# Shaping a helical minibinder against a Helotiales ankyrin repeat protein

Target, an ankyrin repeat protein from Helotiales (possibly a single domain): MSFGKPVHQSIAEAVPGNHVDVVEYLLRQNGIEAPLQHRNSRGENVLLLAARLCNPAMFRLLAPRFKEGIHQTDNQKETALVRIIQHSSVSMDRYESAQILLAEGGATGDDCFEDGQ

Starting binder, 93 residues: LRRLQRAAKRLIPKTVRLLRRKAREAVGGEVAEDESLSSLFKKLNPEDRRRIERPMKEKFDILREEFRLAKARRRAREAAAAKGGKGKKKKNN

Structure prediction before any mutation:
Amino acid sequence: MSFGKPVHQSIAEAVPGNHVDVVEYLLRQNGIEAPLQHRNSRGENVLLLAARLCNPAMFRLLAPRFKEGIHQTDNQKETALVRIIQHSSVSMDRYESAQILLAEGGATGDDCFEDGQ
Amino acid sequence: LRRLQRAAKRLIPKTVRLLRRKAREAVGGEVAEDESLSSLFKKLNPEDRRRIERPMKEKFDILREEFRLAKARRRAREAAAAKGGKGKKKKNN
């Protein structure tokens, strides 16, 4: 149980705030599994939130916790991988974040699965 | 979108491996096997960095544009489907 806030609120703030050390601490806490599955009003879990910033260090922490995470989509039916590709800045961080996501989050032929067809 | 996502999943690992290999060759010294791509690129002079990155940037820009267009077409289809659903209202005479 977090100090003064639910854990899902803390990690959902720390991820877009790029607070890697805070996220690392929170991931060690008992009961973190349910907060990792929490989704905001846009349908985003913390893995999808991490794709807004494309920080490789954040993806190193989060991707292993989401073995099926590469399949997770937001309300726009977009995966974290799609978000990384569409990010406006071109940087080594973007390439490395995508590599980490694919390596840690289940890089099979159906990793970006979407049943909409 | 699904086809483009699958293509990206094939392209990105190959691209990163190629980028890492060419950057290692250009650095020419000892590079840790686990060294991050960002760290490796920081060791390159600006000309080598641009030369090695350019083909990658070109591929990524094409892929990004294709995703942007596919997303726009999906939004248009969803808007049309909502309008098409309302098209049943035209039978209400």
């Amino acid at each position: 149980m977090s100090f003064g806030k639910p854990v899902h609120q803390s990690i959902a703030e720390a991820v877009p705030g790029n607070h890697v050390d805070v996220v690392e601490y929170l991931l060690r806490q008992n009961g973190i599994e349910a907060p990792l599955q929490h989704r905001n009003s846009r349908g985003e879990n913390v893995l999808l939130l991490a794709a807004r910033l494309c920080n490789p260090a954040m993806f190193r922490l989060l991707a292993p916790r989401f073995k099926e995470g590469i399949h997770q989509t937001d309300n726009q039916k977009e995966t974290a991988l799609v978000r990384i590709i569409q990010h406006s800045s071109v940087s080594m961080d973007r390439y490395e974040s995508a590599q980490i996501l694919l390596a840690e989050g289940g890089a099979t032929g159906d990793d970006c699965f979407e049943d909409g067809q | 979108l699904r086809r483009l996502q699958r293509a990206a999943k094939r392209l990105i690992p190959k691209t990163v491996r190629l980028l890492r290999r060419k950057a290692r060759e250009a650095v020419g010294g000892e590079v840790a096997e686990d060294e991050s791509l960002s760290s490796l690129f920081k060791k390159l002079n600006p000309e080598d960095r641009r030369r090695i990155e350019r083909p990658m940037k070109e591929k990524f820009d094409i892929l990004r544009e294709e995703f942007r267009l596919a997303k726009a077409r999906r939004r248009a289809r969803e808007a049309a489907a909502a309008k098409g659903g309302k098209g049943k209202k035209k039978k209400n005479n």

The site was a largely helical patch of the target, with hydrophobic Val82, Ile85, Met92, Tyr95 and Leu102 among polar and charged neighbors. All three binder helices touched it. Every structure and binding verdict here came from computation, not experiment.

Each design was made from the best one so far, called the template, and compared with it.

## The margins of the interface

The first design changed binder Lys59 to His, at a helix 3 position with no lasting target contact. It was predicted to bind more weakly. No reliable pose emerged to explain why.

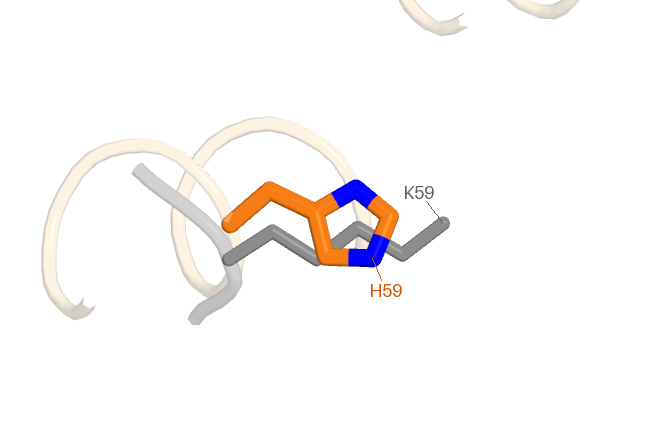
Lys59 to His, with the old side chain gray and the new one orange; target residues, blue in close-ups, are too distant to appear here. Here and below, any dashes link polar atoms that lie close in one sampled model; the text counts only contacts that most of the models share.

Ser36 to Asn altered a binder loop residue that grazed target Glu96. Predicted binding was essentially unchanged, and the template stayed. Asn only brushed target Arg60 and Glu96, probably too lightly to matter.

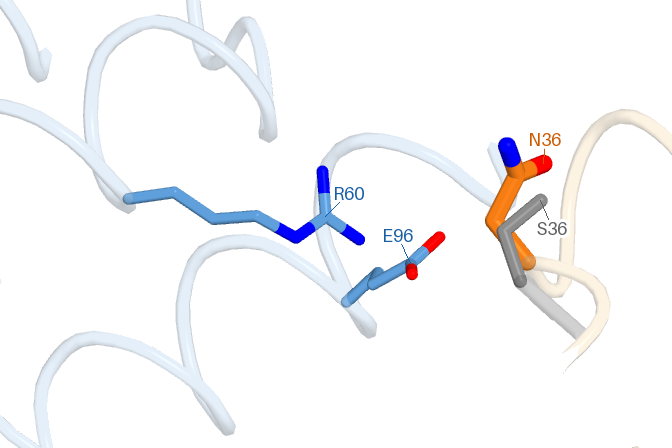
Ser36 to Asn, beside target Arg60 and Glu96.

## Helices 1 and 3 over target Ile85 and Leu102

Next came Arg2 to Ile, Phe60 to Arg, Arg64 to Leu and Arg74 to Tyr. Phe60 had rested on target Ile85, Arg94 and Tyr95, while Arg64 hydrogen-bonded to the backbone of target His87. Arg2 and Arg74 lay by target Glu114 and Lys77, respectively. The set was expected to reduce affinity greatly. The binder could not be placed with confidence, perhaps because a charge had replaced a packed ring and Leu could not make the hydrogen bond.

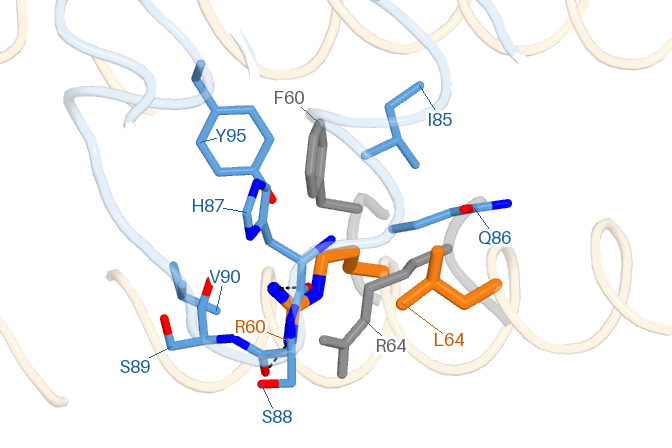
Arg64 to Leu and Phe60 to Arg, near target Ile85, His87 and Tyr95.

Another design combined Gln5 to Leu, Ile12 to Leu, Asp34 to Thr and Phe67 to Trp. Gln5 had touched target Val82 and Cys112, Ile12 target Ile85, Ala98 and Leu102, and Phe67 target Val82 and Ile85. Asp34 had no regular partner. The modelled interface improved greatly, and this became the template.

The binder shifted, bringing Leu5 onto target Ile70. Leu12 lay against target Tyr95, Ala98 and Leu102, with a backbone hydrogen bond to that tyrosine. Trp67 covered target Val82, and Thr34 remained free. Binder Thr15 gained a hydrogen bond to target Tyr95, though some contacts elsewhere were lost. Better seating of the hydrophobic face was a plausible cause, but no single mutation could be credited.

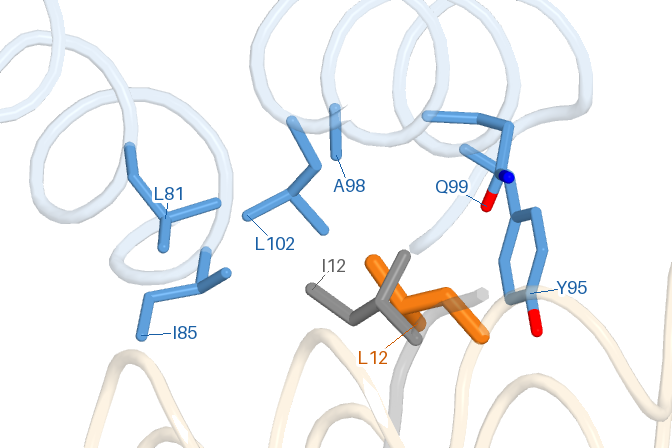
Ile12 to Leu, among target Ile85, Tyr95, Ala98 and Leu102.

On this template, Arg2 to Tyr, Ala8 to Pro, Arg64 to Gln and Arg74 to Lys replaced residues touching, respectively, the target's Phe113, Leu102, Ile85 and His87 backbone, and Lys77. Much weaker binding was predicted, with no dependable pose. Proline may have distorted helix 1, and Gln may have been too short to reach the target backbone.

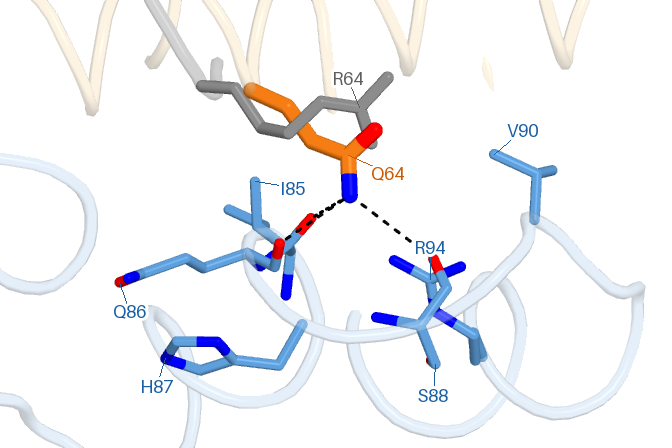
Arg64 to Gln, near target Ile85, Gln86 and His87.

## Around target Met92

Arg6 to Lys, Leu37 to Ile, Ile52 to Gly and Leu63 to Asp came together. Arg6 had no stable contact, Leu37 met target Met92 and Glu96, Ile52 skimmed that methionine, and Leu63 leaned on target Ile85. The combination was expected to hurt badly. Its pose was uncertain, but a carboxylate facing hydrophobic surface and a flexible glycine within a helix were both plausible liabilities.

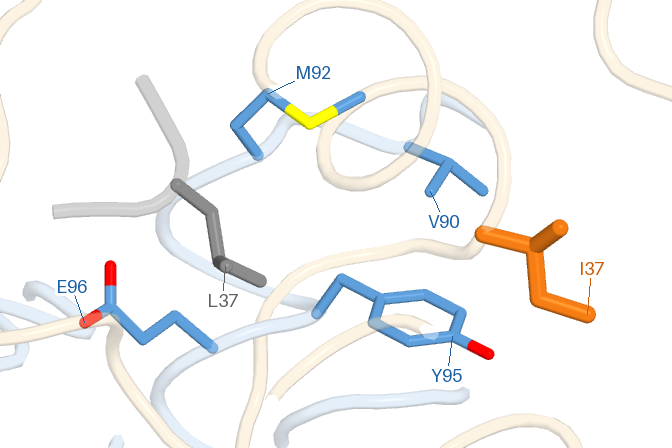
Leu37 to Ile, laid onto the template's pose near target Met92 and Glu96.

The next design carried Leu5 to Ala, Leu12 to Ser, Phe41 to Trp and Leu63 to Phe. The old side chains had covered, in order, target Ile70, the Tyr95 patch, Met92 and Ile85. Predicted affinity fell steeply, and no convincing complex formed. Helix 1 may have lost packing while the larger rings crowded their neighbors.

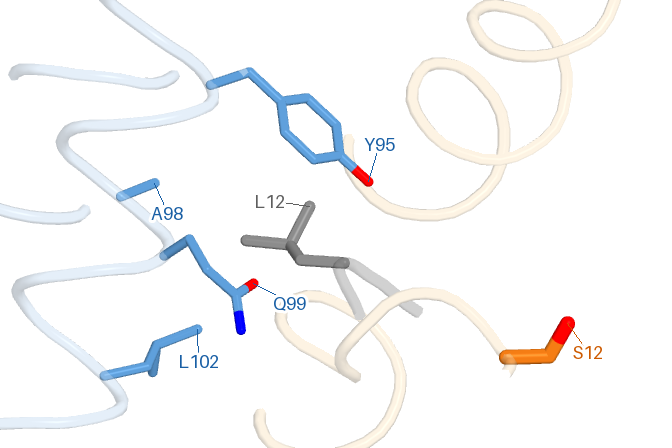
Leu12 to Ser, laid onto the template's pose near target Tyr95, Ala98 and Leu102.

Met56 to Leu changed a helix 3 residue spanning target Val90, Ser91, Met92 and Tyr95. The modelled interface deteriorated. Leu kept only the latter two partners, and helix 1 lost some contacts, although others appeared. The longer, unbranched methionine seemed better able to reach the target loop.

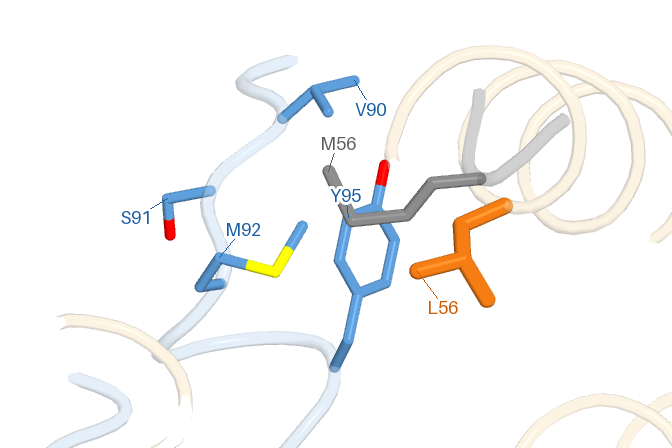
Met56 to Leu, with target Val90, Ser91, Met92 and Tyr95.

Met56 to Gln was then tried with Leu5 to Ile, Phe41 to Pro and Arg64 to Met, affecting that same patch, target Ile70 and the backbone hydrogen bonds to target Ile85 and His87. This design was predicted to bind far more weakly. Without a trustworthy pose, the suspects included proline in helix 2 and the loss of arginine's hydrogen-bond donors.

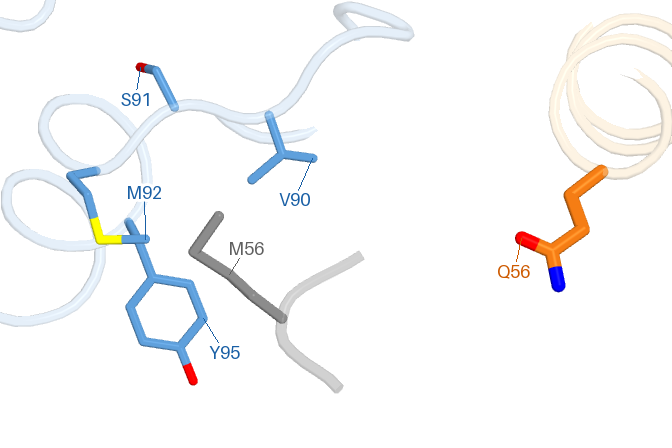
Met56 to Gln, laid onto the template's pose near target Val90, Met92 and Tyr95.

## Along the target helix bearing Tyr95 and Leu102

Ala8 to Ser added a hydroxyl to a binder residue resting on target Leu102. This was expected to reduce affinity sharply. Ser held no lasting contact, the binder moved, and its Leu12 left target Ala98 and Leu102. A new salt bridge from binder Lys71 to target Glu78 did not compensate. Polarity probably suited this spot poorly.

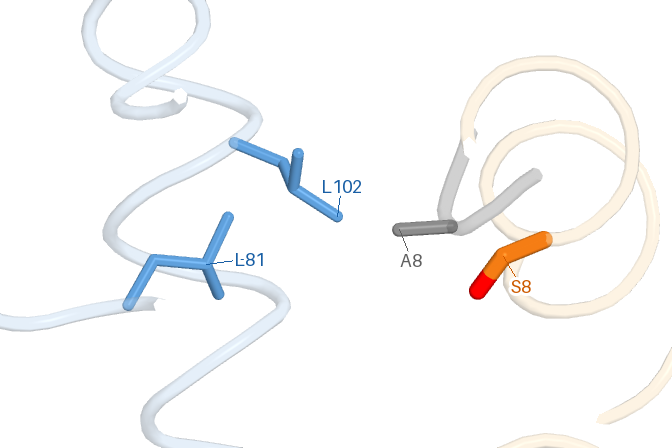
Ala8 to Ser, beside target Leu81 and Leu102.

Lys9 to Thr, Phe60 to Leu, Trp67 to Phe and Arg74 to Asp followed. Phe60 had nestled among target Ile84, Ile85, Val90, Arg94 and Tyr95, and the others touched target Ala107, Val82 and Lys77, respectively. The prediction was for much weaker binding, and the pose was unresolved. Leu may have underfilled the space left by Phe60, though its effect was not isolated.

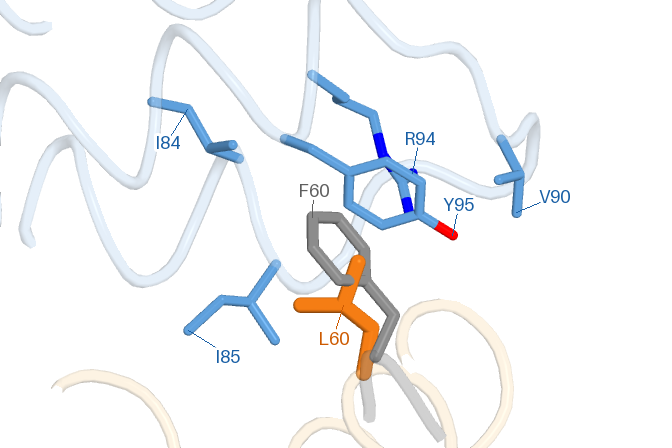
Phe60 to Leu, among target Ile84, Ile85, Val90, Arg94 and Tyr95.

Lys59 to His was tried again, now on a template where the lysine lightly touched target Tyr95. The design was predicted to bind much more tightly and became the template. His packed against that tyrosine and hydrogen-bonded to it. Helix 1 also traded contacts: binder Leu5 moved to target Ala107, Lys9 replaced Ala8 on target Leu102, and Leu12 gained target Gln99 but lost its backbone hydrogen bond. Since the same mutation had hurt the starting model, its value probably depended on the shifted pose bringing the tyrosine within reach.

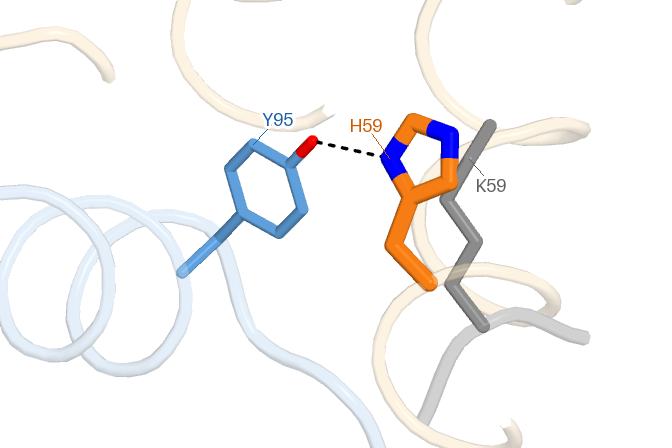
Lys59 to His, beside target Tyr95.

## The helix 3 flank and its neighbors

Leu12 to Pro, Phe41 to Ala, Trp67 to Asp and Arg73 to Lys were made together. Leu12 had covered the target's Tyr95 patch, Phe41 its Met92, and Trp67 its Val82, Gln86 and Thr108, while Arg73 paired with target Asp111. The modelled interface deteriorated severely. In a shifted pose, Pro12 retained only the tyrosine, Ala41 hardly reached the methionine, and Lys73 made no salt bridge. Asp67 kept target Val82 and hydrogen-bonded to Gln86, apparently too little to offset the lost packing.

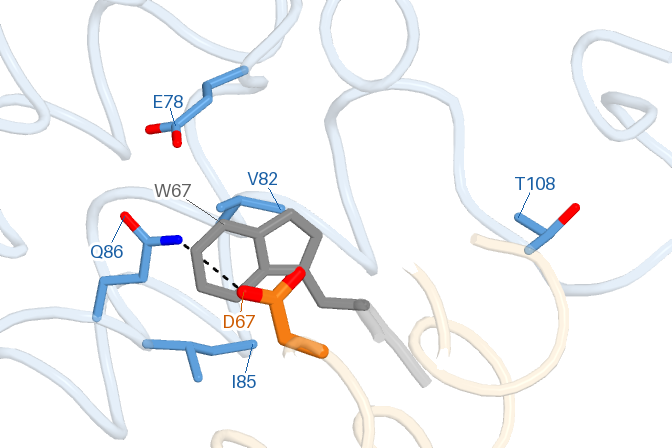
Trp67 to Asp, near target Val82, Gln86 and Thr108.

Another design joined Arg2 to Trp, Arg20 to Asp, Arg64 to Asn and Glu66 to Gln. Arg2 had touched target Phe113, Arg20 sat near the like-charged target Arg60, Arg64 held the target backbone, and Glu66 grazed target Thr108. A large loss of affinity was expected, and no clear pose was found. Shortening Arg64 may have outweighed any relief of charge repulsion.

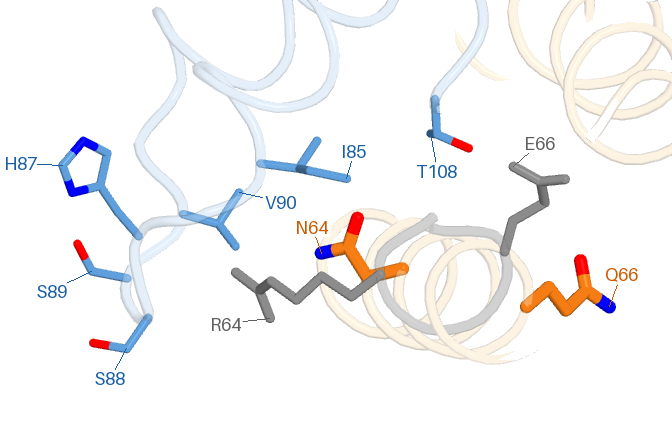
Arg64 to Asn and Glu66 to Gln, laid onto the template's pose near target Ile85, His87 and Thr108.

## Helix 2 and the preceding loop

Leu19 to Phe, Ser36 to Gln, Ser38 to Arg and Phe41 to Trp each added bulk. Ser38 and Phe41 had lain against target Met92, which Leu19 just reached, and Ser36 brushed target Glu96. These mutations were expected to hurt considerably. The binder had no reliable placement, possibly because of crowding around the methionine.

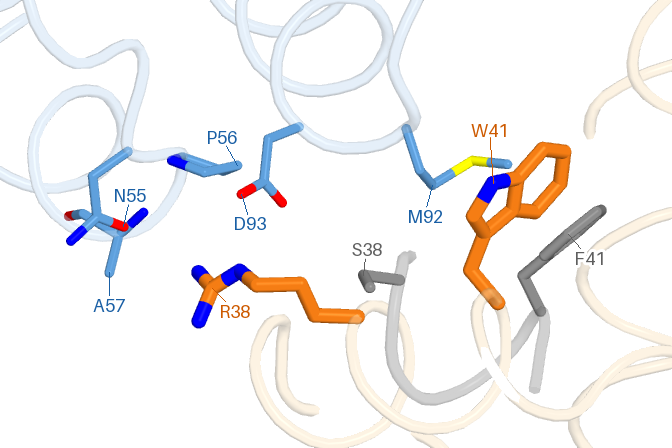
Ser38 to Arg and Phe41 to Trp, laid onto the template's pose near target Asn55, Met92 and Asp93.

Ser36 to Arg alone replaced the binder's glancing contact with target Glu96. Predicted affinity held about level, so the mutation was not kept. Arg hydrogen-bonded to target Asn55 and formed a salt bridge with target Asp93. The cost of desolvating and ordering a long side chain may have cancelled the benefit.

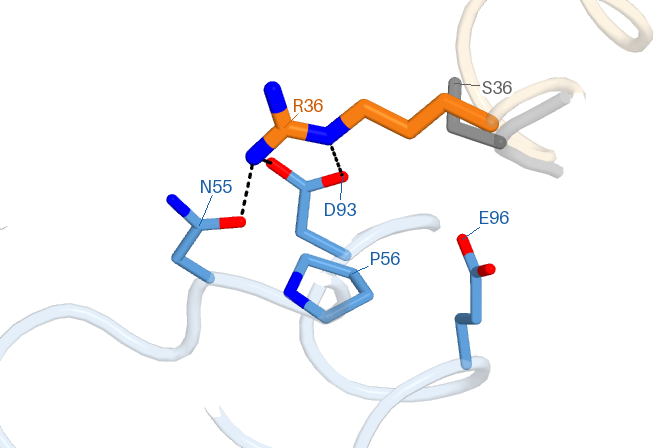
Ser36 to Arg, near target Asn55, Asp93 and Glu96.

## The whole interface

The best design carried Gln5 to Leu, Ile12 to Leu, Asp34 to Thr, Lys59 to His and Phe67 to Trp. It had a confidently modelled interface and was predicted to bind far more tightly than the start.

Final binder: LRRLLRAAKRLLPKTVRLLRRKAREAVGGEVAETESLSSLFKKLNPEDRRRIERPMKEHFDILREEWRLAKARRRAREAAAAKGGKGKKKKNN

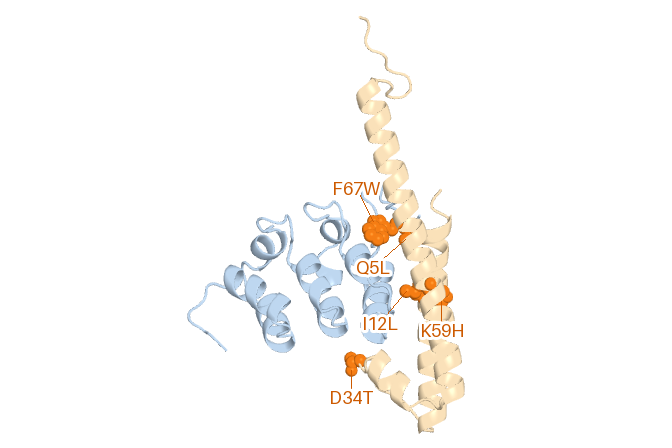
The final complex, with the target pale blue, the binder pale orange and the mutated side chains as orange spheres.

The predictions favored a closely fitted hydrophobic face over target Ile85, Met92, Tyr95 and Leu102. On the binder, that meant aromatic Phe41, Phe60 and Trp67, aliphatic Leu12, Leu37 and Leu63, flexible Met56 and small, nonpolar Ala8. Polar support came from Arg64 against the target backbone, Arg73 and Arg77 against the target's acidic Asp110 and Asp111 loop, and His59 once target Tyr95 was within reach. Of these preferences, only those at 8, 56 and 59 were isolated by single mutations.

The predictions disfavored designs that put proline or glycine in the helices, made the hydrophobic face smaller or more polar, or added bulk around target Met92. Extra polar contacts from binder position 36 brought no predicted gain.